# Fitting a nanobody to a helix and a charged strand on Mlab_0931

How does one binder satisfy two kinds of chemistry side by side? Our target, the UPF0212 protein Mlab_0931 from Methanocorpusculum labreanum, offers a helix with small and nonpolar side chains. Next to it runs a strand with acidic groups and backbone atoms available for hydrogen bonding. Covering the first surface sheds water favorably, while covering the second means replacing the hydrogen bonds that water supplied.

Here is the target: MSDYRVTLEAGWTVKDVESVQDAIGIAVSEAGKRLHPSAKFVDVDVMNMPCPYCGKEINTALVIARTGLVGLLLSMKVFKAENPEHAVHIAKSVIGRALRDVSLSTYSVELIEGDEIAE

And here is the starting nanobody: EVQLVESGGGVVQPGGSLRLSCAASGFNVMFSAMYWYRQAAGIERELIASIDFGGTINYVDSVKGRFTISRDNSENTMYLQMNSLRAEDTGLYYCAKGRSALRQEPPGPEDMDYWGQGTLVTVSS

Here is the predicted structure of the unmutated complex.
């Protein structure tokens, strides 16, 4: 058995926003609030992608007709999993219970070799 | 690929000022939780300042009123303005990107995705 860090991607819809920055702010805050009661250990981050025109990193977010769509990355440690697929199943179960109406796809699974070293 | 590069460290007299820079690449500082840590010799790294993605800033008591954290979106850089420096401010200063855009109180070193290599600040007469 091994420990894994599982990262899932989620598409987050925000209504009544006028800017990408506001949509991102609301999405992150809403995700955090929904995760707080039972899954506070889940890390919430904004998904980025390289801009196709300039190559600079931009957020995976857009606003059309005051409706925002924001790409989020949701990450957690899964301890003592049998294999990577088992770790993904656990993470989807934990995060999916907190975020019932949010579609989740696997973004990455990393094996954790040894423990994090405290400085 | 993510990189953080600190600069601006040096030797100053007590009461002096320095501005540290943390140049970031591979992510946008405006949408991340960003942190300044310092490490004196023989001591664990200590959090001194943070700014989360929404612009909420926190300082530890020992630096409040003397240090100011800020960001420059056009340069994708975080700054730490250090005024009224004291001998106890001597140490190696690191910037870090949190794994979560939302700060967990208190954040520990294990909550960081990436660290810079550090810039040395020495306050001595």
């Amino acid at each position: 058995m091994s420990d894994y860090r599982v990262t899932l991607e989620a598409g987050w819809t925000v209504k009544d926003v006028e800017s990408v920055q506001d949509a991102i702010g609301i999405a992150v805050s809403e995700a955090g609030k929904r995760l707080h009661p039972s899954a506070k250990f889940v890390d919430v981050d904004v998904m980025n992608m390289p801009c196709p025109y300039c190559g600079k990193e931009i957020n995976t977010a857009l606003v059309i007709a005051r409706t925002g769509l924001v790409g989020l990355l949701l990450s957690m440690k899964v301890f003592k999993a049998e294999n990577p697929e088992h770790a993904v199943h656990i993470a989807k179960s934990v995060i999916g219970r907190a975020l019932r109406d949010v579609s989740l796809s696997t973004y990455s699974v990393e094996l954790i070799e040894g423990d994090e070293i405290a400085e | 690929e993510v990189q953080l590069v600190e600069s601006g460290g040096g030797v100053v007299q007590p009461g002096g000022s320095l501005r540290l820079s943390c140049a970031a690449s591979g992510f946008n500082v405006m949408f991340s939780a960003m942190y300044w840590y310092r490490q004196a010799a023989g001591i664990e790294r200590e959090l001194i300042a943070s700014i989360d993605f929404g612009g909420t800033i926190n300082y530890v008591d020992s630096v409040k009123g003397r240090f100011t954290i800020s960001r420059d979106n056009s340069e994708n850089t975080m700054y730490l303005q250090m005024n009224s420096l004291r001998a106890e401010d001597t140490g190696l200063y690191y910037c870090a990107k949190g794994r979560s855009a939302l700060r967990q109180e208190p954040p520990g070193p294990e909550d960081m995705d990436y660290w810079g290599q550090g810039t040395l600040v020495t306050v001595s007469s």

Every verdict on binding comes from evaluating a predicted interface, so structures and outcomes alike are computed, not measured. Numbering is sequential along each chain and follows no antibody scheme.

At the start, the binder's Phe31 in CDR1, Phe53 in CDR2 and Leu102 in CDR3 rest against the helix. The binder's CDR3 also meets the strand, through Lys97, Arg99, Ser100 and Ala101. Each candidate is made from the best design so far and compared with it.

## Arg99 to Trp, Ser100 to Lys and Ala101 to Asp

We begin in CDR3 with Arg99 to Trp, Ser100 to Lys and Ala101 to Asp, a combination disfavored by the calculation. Originally, Arg99 lies against the target's Arg5 and Asp43, while Ser100 and Ala101 hydrogen-bond to the backbone of target Val44. The mutant cannot be placed reliably. New bulk and charge may disturb the strand pairing, but we cannot single out one mutation.

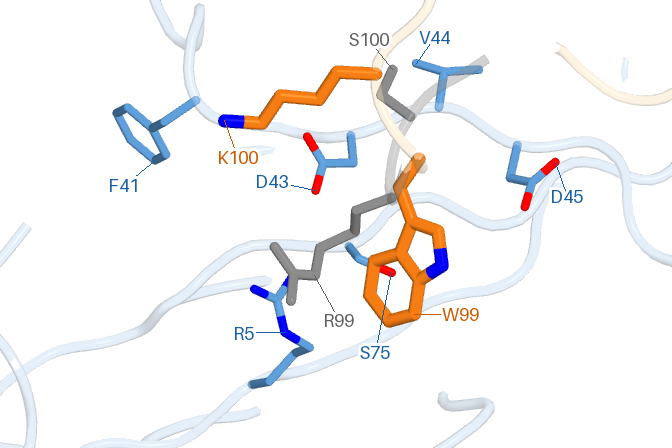
Arg99 to Trp and Ser100 to Lys near target Arg5, Asp43, Val44 and Asp45, with old side chains gray, new ones orange and target residues blue. These views use one predicted model apiece and draw its polar contacts as dashes; the text goes by what most predictions agree on, which may be fewer bonds.

## Gly26 to Asn

Changing Gly26 to Asn in CDR1 leaves the modelled interface about as good as before. Glycine grazes the target's Glu57, and asparagine brushes target Pro50 as well. The binder's Phe27 and Asn28 gain hydrogen bonds to Glu57, but exposed bonds like these may simply replace bonds to water. We keep glycine.

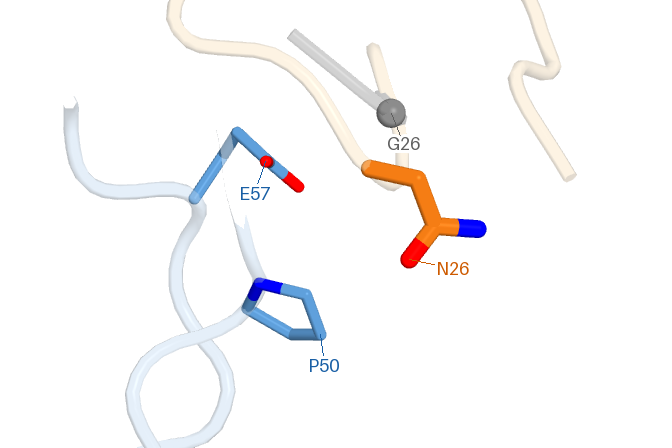
Gly26 to Asn beside target Pro50 and Glu57.

## Asn28 to Ser

For Asn28 to Ser, also in CDR1, the predicted effect is neutral. Asparagine skims the target's Asn48 and Asn59, and the shorter serine skims only Asn59, so there seems little to lose. A salt bridge appears between binder Arg103 and target Asp43 without any net benefit, and the mutation is dropped.

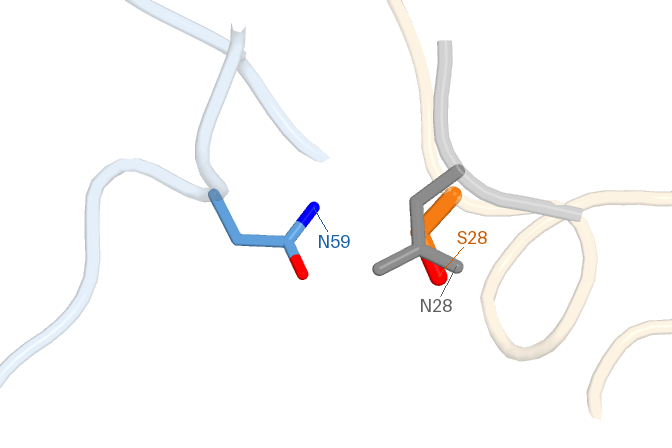
Asn28 to Ser beside target Asn59.

## Ser100 to Arg

The candidate carrying Ser100 to Arg underperforms in silico. This CDR3 serine fits against the target's Asp43 and hydrogen-bonds to the backbone of the adjacent Val44. Arginine might look attractive beside an acid, yet it yields no dependable binding geometry. The position probably lies too close to the strand for a long side chain.

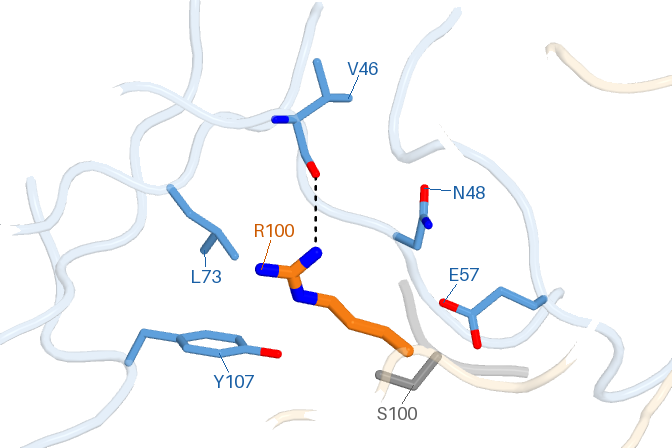
Ser100 to Arg, with the old binder laid onto the new pose near target Val46, Asn48 and Glu57.

## Lys97 to Pro

With Lys97 to Pro, at the base of CDR3, the modelled interface deteriorates. Lysine forms a salt bridge with the target's Asp45, whereas the proline variant has no trustworthy placement. Proline both removes the charge and restricts the backbone, and either could be responsible.

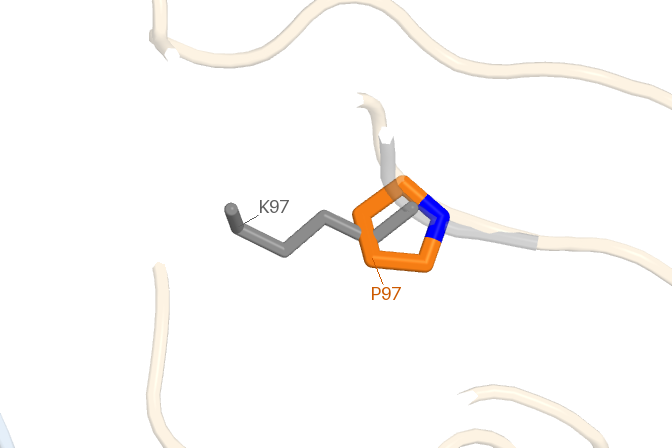
Lys97 to Pro, with the old binder laid onto the new pose and no target residue close enough to draw.

## Phe53 to Tyr

In CDR2, Phe53 to Tyr has a negative predicted effect. Phenylalanine lies over Gly25 and Val28 of the target helix, where glycine's lack of a side chain leaves room for a ring. Tyrosine adds only a hydroxyl, but the docking becomes uncertain. Perhaps that group finds neither space nor a partner.

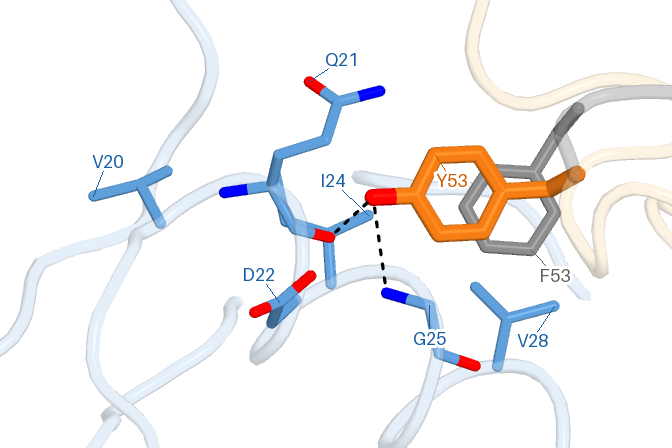
Phe53 to Tyr among target Gln21, Ile24, Gly25 and Val28.

## Leu102 to Phe

Now take Leu102 to Phe in CDR3: the modelled interface improves greatly. Leucine contacts the target's Val28. Phenylalanine keeps that contact and reaches the target's Gly32 on the helix and Val44 on the strand, so the broader ring plausibly fills a nonpolar space between them.

Elsewhere, binder Phe53 gains contact with target Ser29, and binder Arg99 forms a salt bridge with target Asp43, although binder Phe31 leaves target Asn59. This becomes the best design so far.

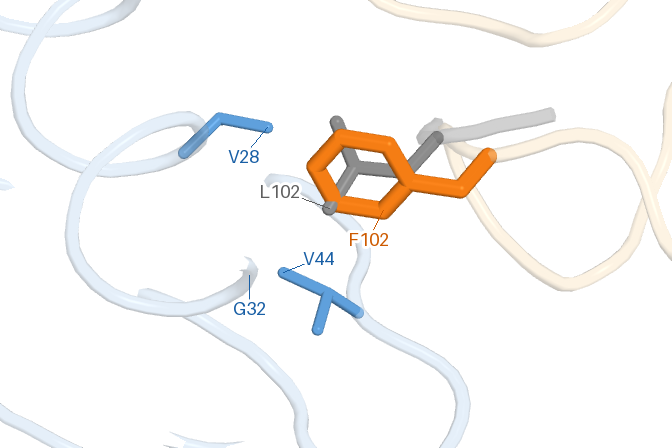
Leu102 to Phe with target Val28, Gly32 and Val44.

## Ile57 to Thr

The calculation is essentially indifferent to Ile57 to Thr. Neither side chain at this CDR2 position makes lasting contact with the target, which probably explains the tolerance. Binder Phe31 picks up target Val46, while binder Gln104 loses a hydrogen bond to target Asp43. Isoleucine stays.

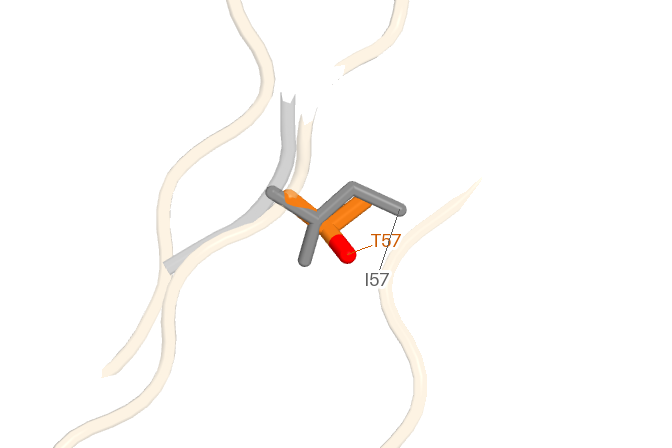
Ile57 to Thr, with no target residue near enough to draw.

## Phe53 to Gln

Phe53 to Gln is strongly disfavored by the calculation. In the best design so far, this ring covers the target's Gly25, Val28 and Ser29; with glutamine, no convincing complex emerges. A flexible amide is a poor substitute for a flat hydrophobic face. Together with the tyrosine result, this suggests that the patch resists added polarity.

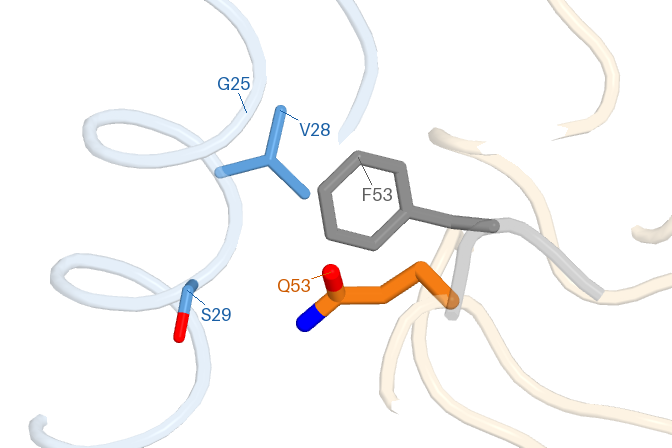
Phe53 to Gln with target Gly25, Val28 and Ser29.

## Phe31 to Tyr, Arg99 to Ile and Ala101 to Leu

Combining Phe31 to Tyr, Arg99 to Ile and Ala101 to Leu gives a candidate that underperforms badly in silico. Beforehand, Phe31 rests on the target's Gln21 and Ile24, Arg99 pairs with its Asp43, and Ala101 bonds backbone to backbone with its Val44. Afterward, the arrangement is too uncertain to read. A hydroxyl against the helix, a lost salt bridge or crowding at the strand could each contribute.

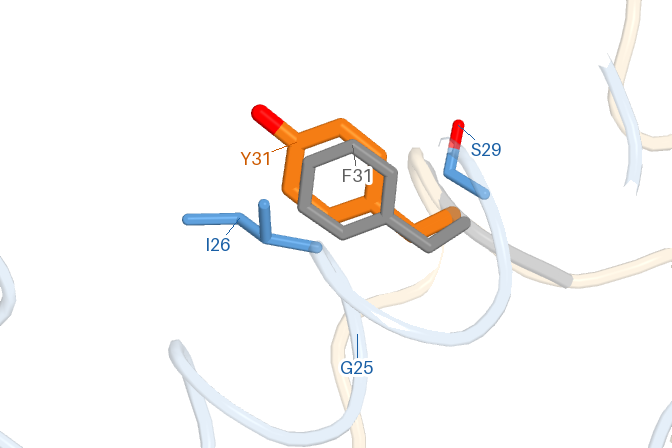
Phe31 to Tyr, with the old binder laid onto the new pose near target Gly25, Ile26 and Ser29.

## Asn28 to Ser, Gly54 to Asp and Asp113 to Asn

Here each loop changes, with Asn28 to Ser, Gly54 to Asp and Asp113 to Asn, and the predicted effect is slightly negative. Ser28 gains a hydrogen bond to target Asn59, and Asn113 removes a negative charge beside target Asp45. Position 54 has no persistent contact before or after.

That sounds harmless, but binder Phe53 loses target Gly25, and the binder's Arg99 and Gln104 lose their polar links to target Asp43. Asp54 might disturb its neighboring ring, although this candidate cannot establish that. We keep none of these mutations.

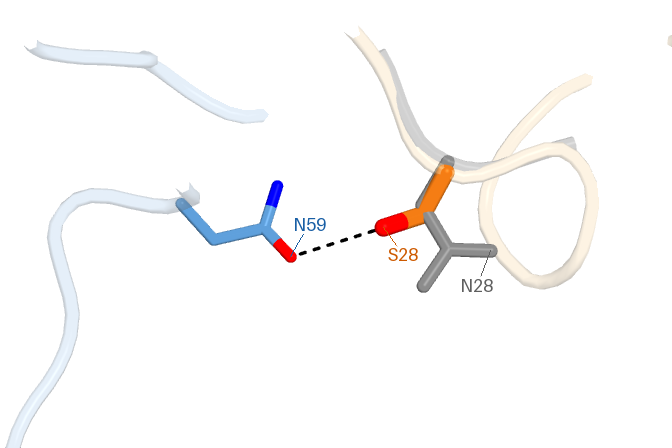
Asn28 to Ser next to target Asn59.

## Arg99 to Asn

When we change Arg99 to Asn alone, the modelled interface deteriorates sharply. Arginine lies along the target's Arg5 and forms a salt bridge with its Asp43. Asparagine makes only glancing contacts there, and binder Phe102 loses target Val44.

Binder Glu110 does gain a salt bridge to target Lys77, but binder Asp111 approaches the like-charged target Asp43. Arginine's reach and charge apparently outweigh any repulsion from Arg5.

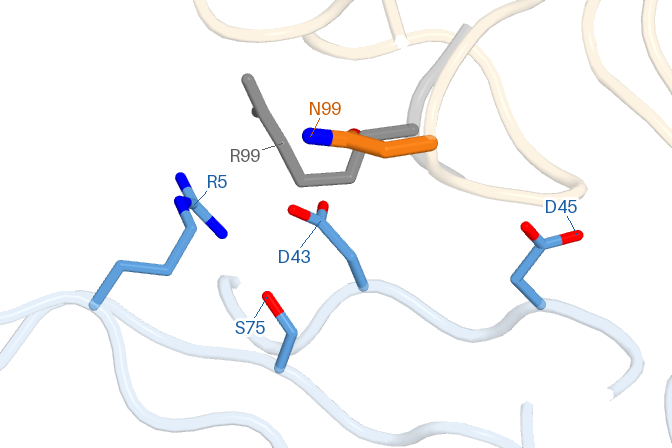
Arg99 to Asn with target Arg5, Asp43, Asp45 and Ser75.

## Asn28 to Thr, Gln104 to Arg and Pro106 to Asp

The candidate with Asn28 to Thr, Gln104 to Arg and Pro106 to Asp outperforms the best design so far in silico. In CDR1, Thr28 turns a faint contact with target Asn59 into a hydrogen bond. In CDR3, Arg104 replaces glutamine's hydrogen bond to target Asp43 with a salt bridge and also bonds to the backbone of target Phe41. Asp106, like the proline before it, has no regular partner on the target.

The binder's Met30 and Phe31 also gain contacts with target Gln21 and Val46, respectively. Arginine beside an acid is an appealing explanation, but its contribution is not isolated. We carry all three mutations forward.

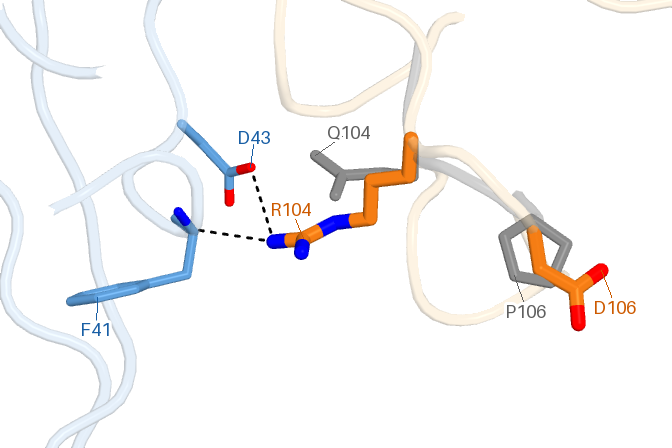
Gln104 to Arg and Pro106 to Asp, with target Phe41 and Asp43.

## Thr28 to Asn, Phe53 to Ile and Arg104 to Tyr

Together, Thr28 to Asn, Phe53 to Ile and Arg104 to Tyr have a large negative predicted effect. Asn28 retains the hydrogen bond to target Asn59. Ile53, however, only grazes the target's Ile24, Val28 and Val46. Tyr104 hydrogen-bonds to target Asp43 but gives up the salt bridge and the bond to target Phe41.

The whole binder shifts, gaining some contacts and losing others, including that of its Ser100 with target Asp43. Isoleucine's loose fit hints that hydrophobicity alone is insufficient at position 53, though the mutations may share the blame.

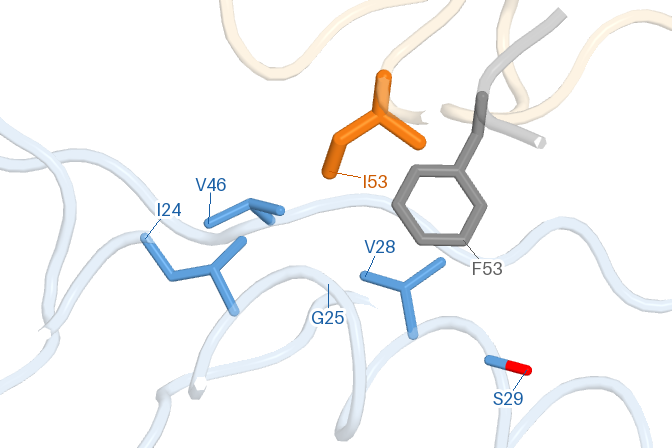
Phe53 to Ile among target Ile24, Gly25, Val28, Ser29 and Val46.

## Asp113 to Ser

Near the end of CDR3, Asp113 to Ser is slightly favored by the calculation. Aspartate sits close to the target's Asp45, while serine makes no sustained contact. Relief of charge repulsion is the likely reason, and we keep the mutation. Asparagine removed the same charge earlier, but its companion mutations may have masked a small benefit.

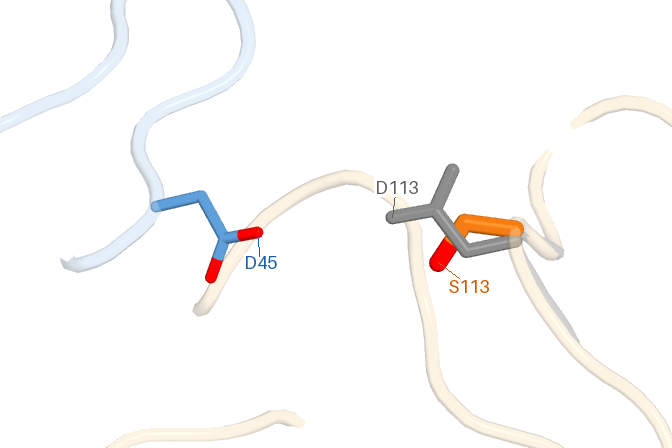
Asp113 to Ser with target Asp45.

## Arg99 to Lys

Changing Arg99 to Lys makes no appreciable difference in silico. Both side chains lie against the target's Arg5 and Asp43, and both bring a positive charge near Arg5. Set beside the asparagine result, this suggests that a long, basic side chain matters more than arginine's particular tip. Arginine remains.

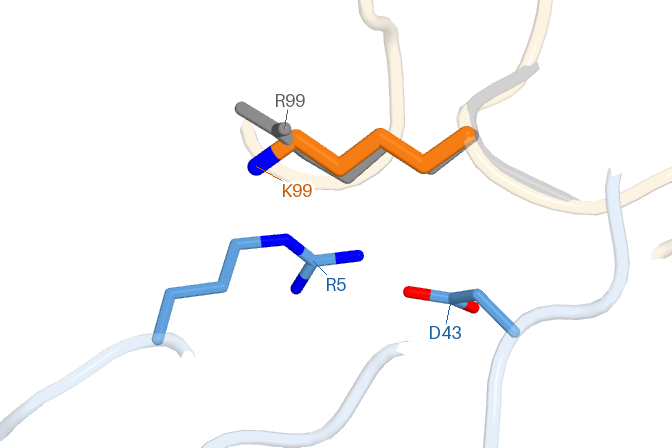
Arg99 to Lys with target Arg5 and Asp43.

## Ser100 to Val

With Ser100 to Val, the modelled interface deteriorates severely. Serine nestles against target Asp43 and bonds to the backbone of target Val44, whereas the valine variant finds no credible docking. Valine is branched and has no hydroxyl. Since arginine is also disfavored here, as is the combination containing lysine, we can infer a preference for something small and polar.

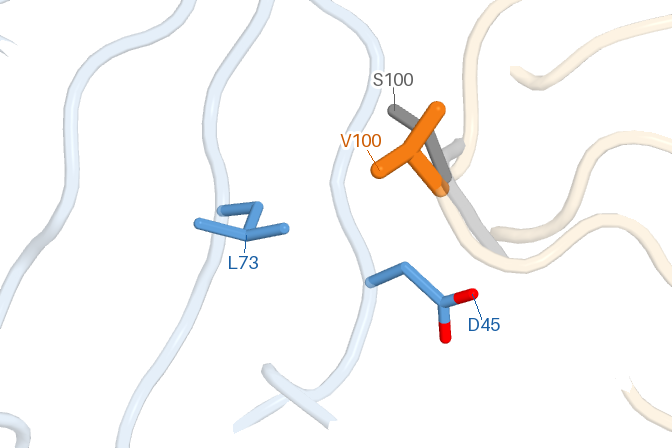
Ser100 to Val, with the old binder laid onto the new pose near target Asp45 and Leu73.

## The resulting design and what the predictions favor

The best design overall carries Asn28 to Thr, Leu102 to Phe, Gln104 to Arg, Pro106 to Asp and Asp113 to Ser. It far outperforms the starting nanobody in silico, and its interface is predicted with confidence.

Here is its sequence: EVQLVESGGGVVQPGGSLRLSCAASGFTVMFSAMYWYRQAAGIERELIASIDFGGTINYVDSVKGRFTISRDNSENTMYLQMNSLRAEDTGLYYCAKGRSAFRREDPGPEDMSYWGQGTLVTVSS

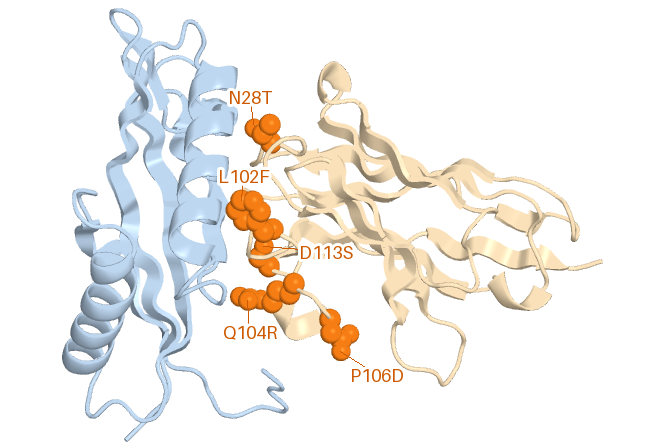
The whole final complex, with the target pale blue, the binder pale orange and side chains that differ from the start as orange spheres.

So what does this target want? Against the helix, the predictions favor nonpolar aromatic rings. Binder Phe53 covers target Gly25, Val28 and Ser29, and binder Phe102 spans helix and strand. The binder's Met30 and Phe31 extend that cover, and its Thr28 bonds to target Asn59, though their separate contributions are unknown.

Along the strand, the predictions favor the binder's small Ser100 and Ala101 against the backbone of target Val44, surrounded by long, basic side chains: Lys97 facing target Asp45, with Arg104 and either arginine or lysine at 99 near target Asp43.

They argue against adding polarity or losing the ring at binder position 53, placing proline at 97, putting a short neutral residue at 99, or enlarging 100. More mildly, they disfavor leaving an acid at 113 beside the target's acidic strand.